Sequence changes in a minibinder against a RelE/ParE family toxin

Target, a type II toxin-antitoxin system RelE/ParE family toxin from Gammaproteobacteria: MSHAIEFVETPLFSSQREELITDEEFRDLQTDIIKNPEVGKLIKGTGGLRKVRLATENGGKSGGYRIIYLYVLPDTVYLILAYKKGRKDSLTDSEKNQLKSFSSELIKKHRSREQETREMLKKKRDKNEYF

Starting binder, 71 residues: MDLISERLDLWILDLKGKIYYEVRIYDGGKRINGMFRNKKDDIEWLRKIKPRFSPEYKKDFDEAIKELEKQ

Predicted complex (target, then binder):
């Protein structure tokens, strides 16, 4: 596998990860996502968000955390939030609508970021001082 | 882990016999990281994303690429 996967954490996710998840557990999750970015189940009504279980060393398969993420083709994964299984059973319609609004804005920001990067790389190539 | 600066770390991980190369970058209270199976992809990624960051990161990116090229 020579393809790179970029993981972008929201500030909320970063805080939750530091509090809840060991580096080893998080690396296992990242490895699973690199193998198949669509491994998480789509959450209906959220504009493409996925959830995947992360088993903890003490919680086994039935315990652990759920990770909410967005995969934006071809190579970017946004890690949005984590929560411990058992604290929240399901998302309300209001929560799903809020997540849909968030994911829509995130996709827009992502596309703008990629366009800006492409334009900056084009400018750097056009200004090649060495050539 | 090789600490390049407060804003950028390099890691080499052995996950069940597979070697991964990770870069962690801290920007505005969020973390961005790339995880790669080889250093070439890591270096290519660093070069691709470098323009997204303010000029103060230039030294960090250049040092990270230099360190990866040593290995």
């Amino acid at each position: 596998m020579s393809h790179a996967i970029e993981f972008v954490e929201t500030p909320l996710f970063s805080s939750q990860r530091e509090e809840l998840i060991t580096d080893e557990e998080f690396r296992d999750l990242q490895t699973d996502i690199i193998k198949n970015p669509e491994v998480g189940k789509l959450i209906k009504g959220t504009g493409g968000l996925r959830k995947v279980r992360l088993a903890t060393e003490n919680g086994g398969k039935s315990g652990g955390y759920r990770i909410i993420y967005l995969y934006v083709l071809p190579d970017t994964v946004y890690l949005i939030l984590a929560y411990k299984k058992g604290r929240k059973d399901s998302l309300t319609d209001s929560e799903k609508n809020q997540l849909k609004s968030f994911s829509s804005e995130l996709i827009k920001k992502h596309r703008s970021r990629e366009q800006e990067t492409r334009e900056m790389l084009k400018k750097k190539r056009d200004k090649n001082e060495y050539f | 882990m090789d600490l390049i600066s407060e804003r950028l770390d390099l890691w080499i991980l052995d996950l069940k016999g597979k070697i991964y190369y990770e870069v962690r970058i801290y920007d505005g209270g969020k973390r961005i990281n790339g995880m790669f199976r080889n250093k070439k992809d890591d270096i290519e990624w660093l070069r691709k994303i470098k323009p997204r960051f303010s000029p103060e990161y230039k030294k960090d990116f250049d040092e990270a690429i230099k360190e990866l090229e040593k290995q």

The site comprised the target's strand from Ala4 to Glu9, with His3 just ahead of it, and a helical surface from Glu24 to Lys35. It also took in Arg17, Glu18, Asp75 and a helical stretch bearing Arg113, Thr117 and Leu121. All structures and outcomes here were computed, and no affinity was measured. Every replacement was made in the binder.

Step 1. Following E22D, N38F and R47W, the complex was predicted to be less stable than that of the starting design. The replacements shortened an acid in the binder's third strand and put aromatic rings in a loop and in the first helix. Neither design could be placed reliably on the target, so contacts offered no explanation.

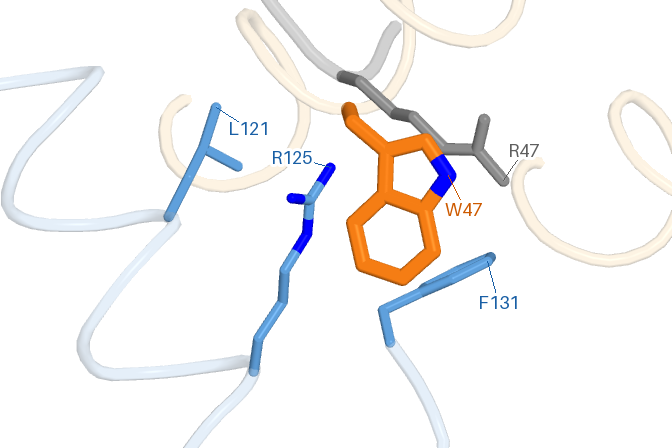
R47W near target Leu121, Arg125 and Phe131, with the earlier binder overlaid on the variant's pose (old side chain gray, new one orange, target residues blue). Throughout, dashed lines are the polar contacts of just the one model drawn; a bond that most other predictions lack is treated as absent in the text.

Step 2. After R24Q, N33L and D41L, the binder was expected to bind more loosely than the start. It lost charges in its third strand and first helix, and an amide in its fourth strand. Its placement stayed uncertain, and the three effects could not be separated.

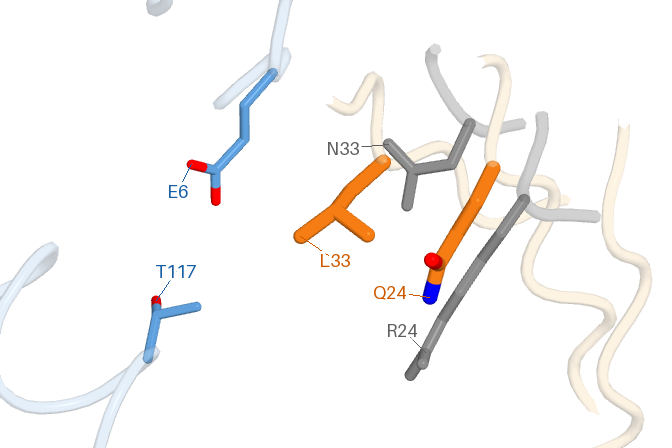
N33L and R24Q with target Glu6 and Thr117, the earlier binder overlaid on the variant's pose.

Step 3. Given L15Q, G29A and G34D, the variant was expected to fall short of the start in binding. The binder's second strand gained a polar group, and glycines in a loop and the fourth strand gained side chains. Again there was no dependable interface to interpret, and the starting design remained the current lead.

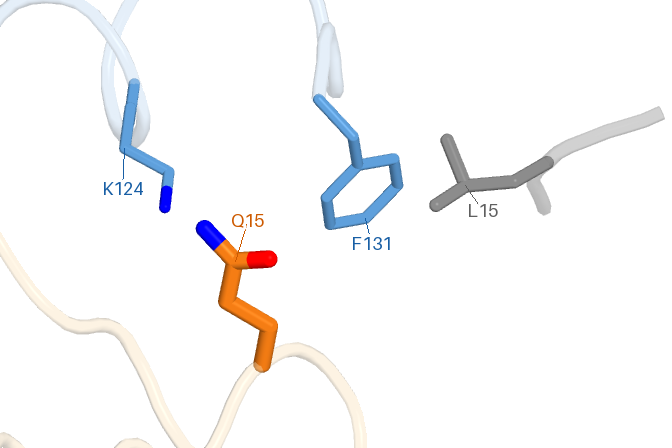
L15Q with target Lys124 and Phe131, the earlier binder overlaid on the variant's pose.

Step 4. The change was R37N, and the computed verdict was stabilizing for binding. The binder now took a definite position, with its loop residue Asn37 grazing target Met1, Ser2 and His3. Such light contact suggested that removing a long, positive side chain mattered more than anything the asparagine added. This variant became the current lead.

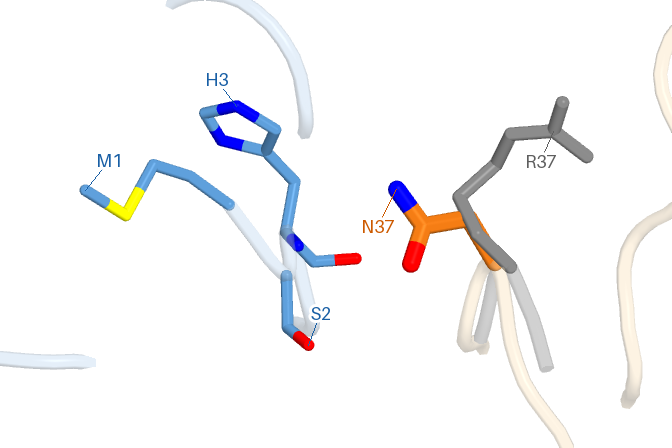
R37N beside target Met1, Ser2 and His3.

Step 5. With W11A, R31M and M35Q, predicted affinity was lower than that of the current lead. In the binder's fourth strand, Arg31 and Met35 had made backbone hydrogen bonds to target Glu9 and Ile5. Arg31 had also formed a salt bridge with that glutamate, while Met35 lay against target Gln30 and Ile34. Binder Trp11, in the second strand, had only brushed target Arg27. The variant had no settled placement, perhaps through loss of the charge pair or the nonpolar contact, and was dropped.

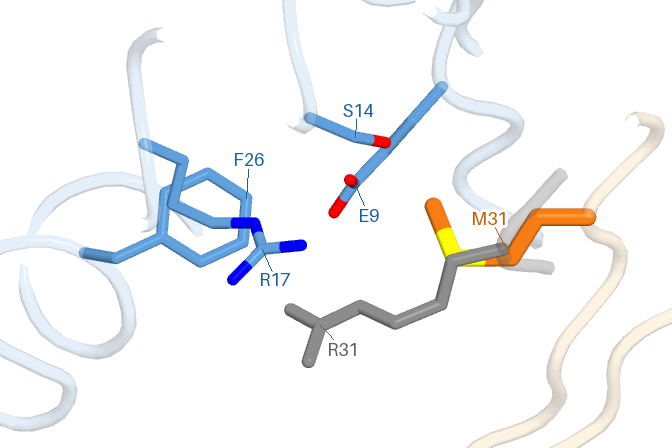
R31M with target Glu9, Ser14, Arg17 and Phe26, the variant overlaid on the earlier design's pose.

Step 6. When F36A was made, predicted binding went down sharply. Binder Phe36, in the fourth strand, had rested against target Ala4. Cutting its ring back to a methyl group left no reliable docking, suggesting that its bulk supported the interface or the strand itself. The phenylalanine was kept.

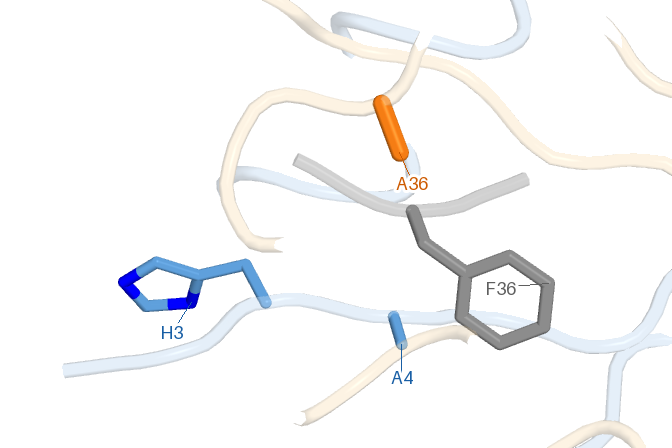
F36A with target His3 and Ala4, the variant overlaid on the earlier design's pose.

Step 7. Following R52N, the modelled complex was far less stable. From the first helix, binder Arg52 had formed salt bridges with target Glu6 and Glu114, hydrogen-bonded to Thr117 and leaned on Arg113 despite their like charges. Asparagine lacks both the charge and the reach, which probably explained why the binding arrangement became uncertain. The arginine stayed.

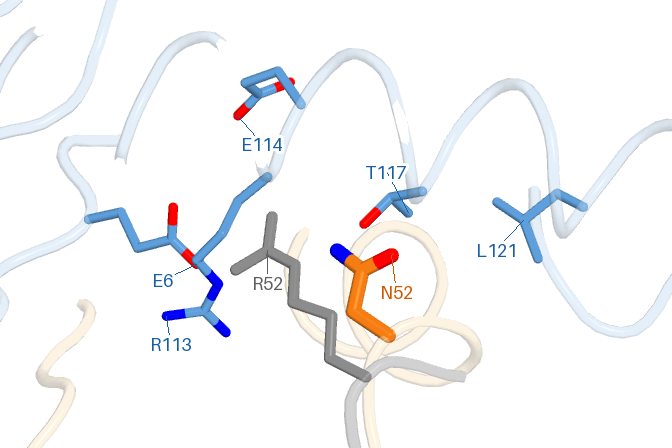
R52N among target Glu6, Arg113, Glu114, Thr117 and Leu121.

Step 8. After N33L alone, the binder was predicted to bind more loosely. Its fourth-strand Asn33 had paired with the backbone of target Phe7 and hydrogen-bonded to target Gln30. A leucine side chain cannot form hydrogen bonds, and in this background nothing appeared to compensate. No dependable pose emerged, and the current lead stood.

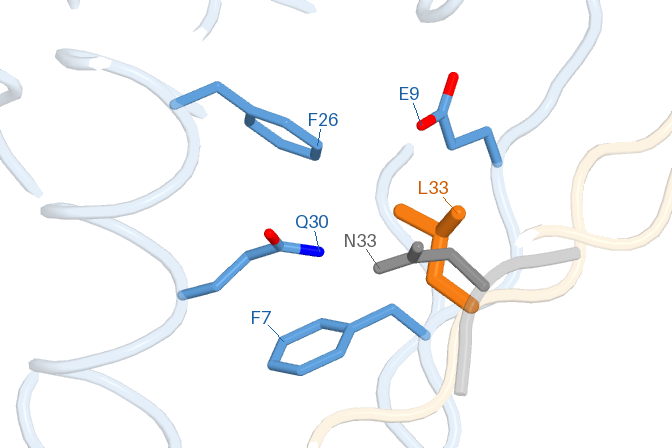
N33L with target Phe7, Glu9, Phe26 and Gln30.

Step 9. Given L15Q, K16R and Y26D, the variant was expected to surpass the current lead in binding. Binder Gln15 kept the leucine's contact with target Arg27 and added hydrogen bonds to Asp28 and the backbone of Glu24. In the adjoining binder loop, Lys16 had scarcely reached target Asp28, whereas Arg16 lay against both acids and formed salt bridges with them. Binder position 26 made no lasting contact before or after. The gain plausibly came from matching this acidic patch, and all three replacements were carried forward.

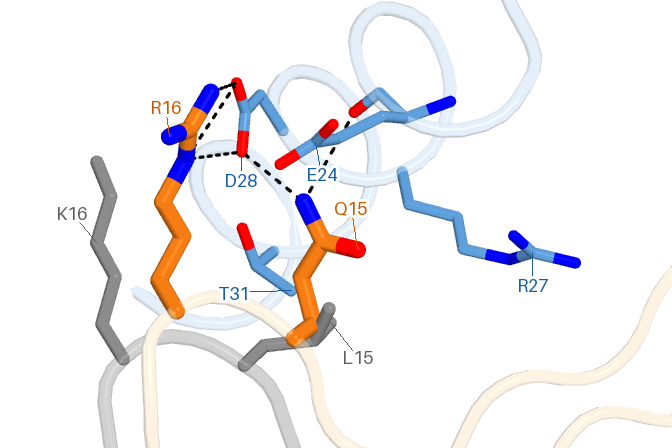
L15Q and K16R with target Glu24, Arg27, Asp28 and Thr31.

Step 10. The changes were Y20H and K30R, and the computed verdict was strongly destabilizing for binding. Binder Tyr20, in the third strand, had pressed against target Thr31, while binder Lys30, in the fourth, had just skimmed target Val8. The variant could not be positioned with confidence and was discarded. The smaller ring may have packed poorly, but neither replacement was tested alone.

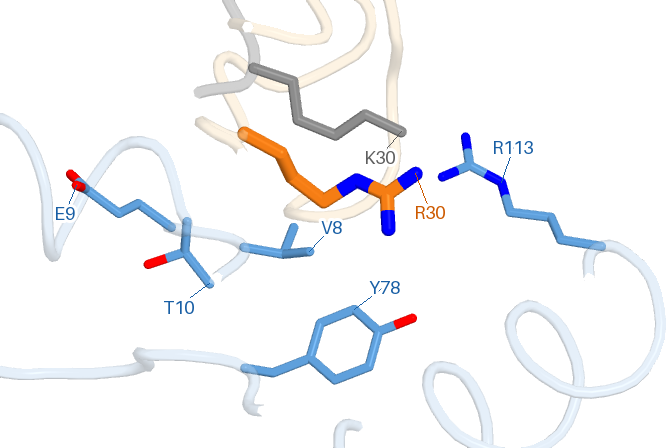
K30R with target Val8, Glu9, Thr10, Tyr78 and Arg113.

Step 11. With K18E and N38E, predicted affinity was higher than that of the current lead. Binder Lys18, in the third strand, had no steady partner, whereas Glu18 lightly touched target Lys35, so the charge reversal may have suited that spot. Binder Glu38 gave up the asparagine's hydrogen bond to target Ser2. Elsewhere, binder Gln15 moved its hydrogen bond from target Asp28 to Thr31, binder Arg16 replaced Tyr20 against that threonine, and binder Ile32 met target Val8. Both replacements were kept.

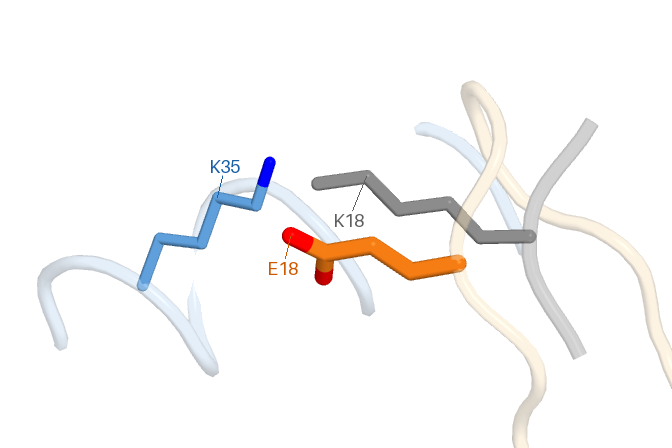
K18E beside target Lys35.

Step 12. When F36A, D41L and R52Q were made together, predicted binding fell steeply. Binder Phe36 had contacted target Ala4, binder Asp41 had hydrogen-bonded to target Ser2, and binder Arg52 had engaged target Arg113, Glu114 and Thr117. The variant lacked a clear pose and was set aside. This agreed with steps 6 and 7, though the share due to each replacement was unknown.

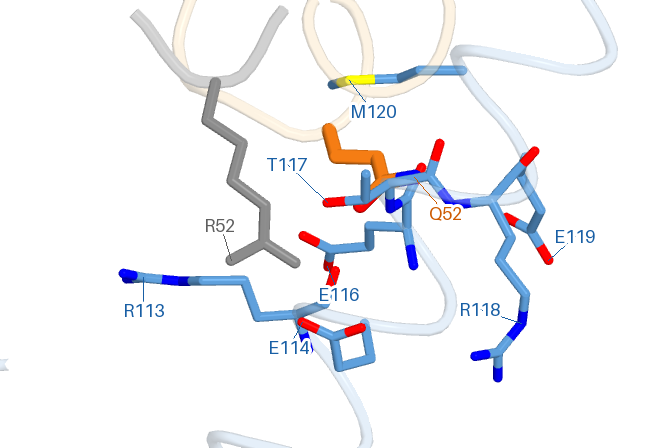
R52Q with target Arg113, Glu114, Thr117 and Met120, the variant overlaid on the earlier design's pose.

Step 13. Following E22Q, G29D and P51I, the modelled complex was more stable. Binder Gln22 exchanged the glutamate's salt bridge with target Arg27 for hydrogen bonds to Arg27 and Gln30. In the binder's first helix, Pro51 had touched target Met120, and Ile51 extended that contact to Leu121 and Lys124. Binder Asp29 merely grazed target Pro11. Broader nonpolar packing and the new hydrogen bonds could each have helped, and all three replacements entered the current lead.

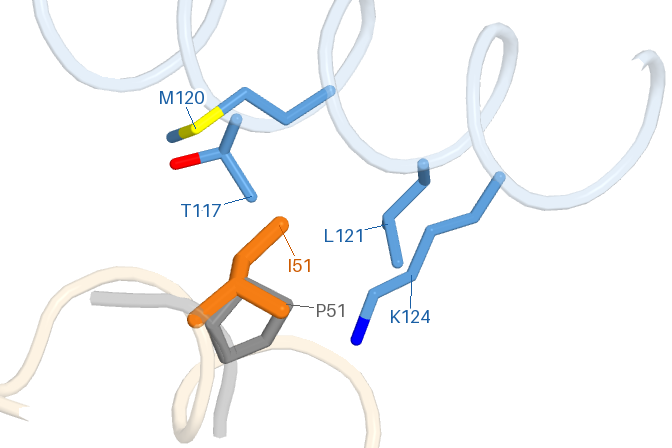
P51I with target Thr117, Met120, Leu121 and Lys124.

Step 14. After K48P and R52M, the binder was expected to bind much more loosely. Methionine is long but uncharged, so it could not keep the salt bridges from binder Arg52 to target Glu6 and Glu114. Binder Lys48 had only glancing contact with target Glu114, Thr117 and Leu121, but proline there may have disturbed the helix. The docking became unreliable, and neither replacement was kept.

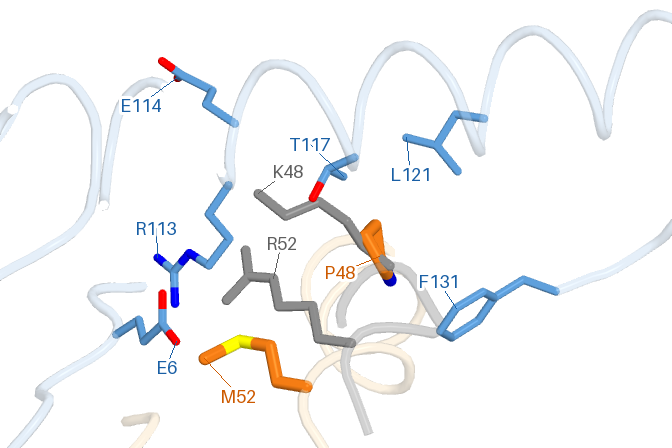
R52M and K48P with target Glu6, Arg113, Glu114, Thr117, Leu121 and Phe131.

Step 15. Given R24E and W45M, the variant was expected to fall far short of the current lead in binding. Binder Trp45, in the first helix, had both lain against target Glu6 and hydrogen-bonded to it, and methionine has neither the ring nor its donor group. Binder Arg24 had paired with target Asp23, although it also sat near target Arg17 and Arg27. Either replacement could have accounted for the uncertain placement, and both were dropped.

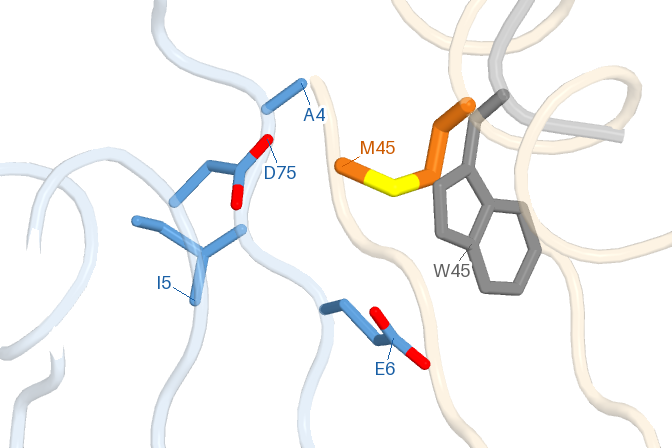
W45M with target Ala4, Ile5, Glu6 and Asp75.

Step 16. The change was N33L again, and the computed verdict was stabilizing for binding. Binder Asn33 had paired with target Phe7 and hydrogen-bonded to Glu9 and Gln30. Leu33 instead rested on target Glu6, and the binder shifted so that its Ile32 took over the backbone pairing. Binder Tyr20 gained packing against target Arg27 and a hydrogen bond to Gln30, while binder Gln15 gained a hydrogen bond to that arginine and binder Trp11 lost contact with it. The contrast with step 8 suggested that the intervening replacements had made this new alignment favorable. The leucine was kept.

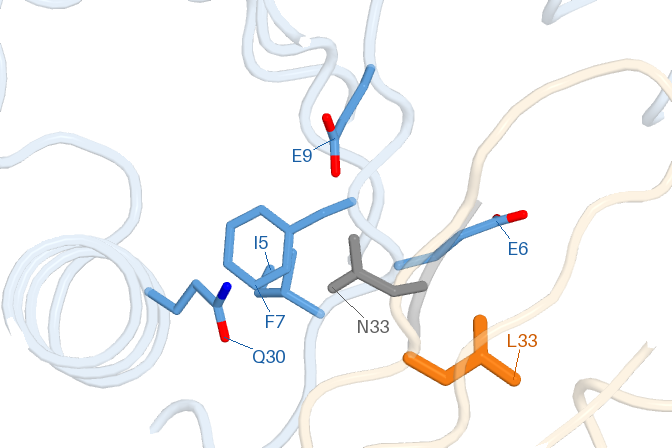
N33L with target Ile5, Glu6, Phe7, Glu9 and Gln30.

The best design was that of step 16, predicted to bind far better than the start. It carried L15Q, K16R, K18E, E22Q, Y26D, G29D, N33L, R37N, N38E and P51I.

Final sequence: MDLISERLDLWILDQRGEIYYQVRIDDGDKRILGMFNEKKDDIEWLRKIKIRFSPEYKKDFDEAIKELEKQ

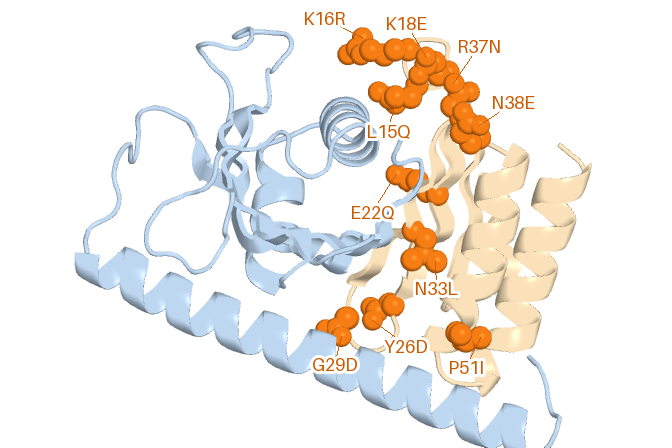
The whole final complex, with the target pale blue, the binder pale orange and side chains that differ from the start as orange spheres.

The predictions favored a binder strand paired along the target's strand, with binder Lys30, Ile32, Gly34 and Phe36 bonded through the backbone to target Glu9, Phe7, Ile5 and His3, respectively. Against the target's Glu24 to Lys35 surface, they favored binder aromatics at 20 and 36, hydrogen-bonding glutamines at 15 and 22, arginine at 16 facing the acids, and glutamate at 18 facing the lysine. In the binder's helix, they favored tryptophan at 45 and a long, positive side chain at 52, both engaging target Glu6 and Asp75, with a nonpolar residue at 51 against target Leu121. Several of these preferences rested on grouped replacements. The clearest things to avoid in the binder were trimming Phe36, replacing Arg52 with a neutral residue and keeping arginine at 37. Leucine at 33 was favored only after other positions had changed, so a replacement rejected in one background can merit another try in the next.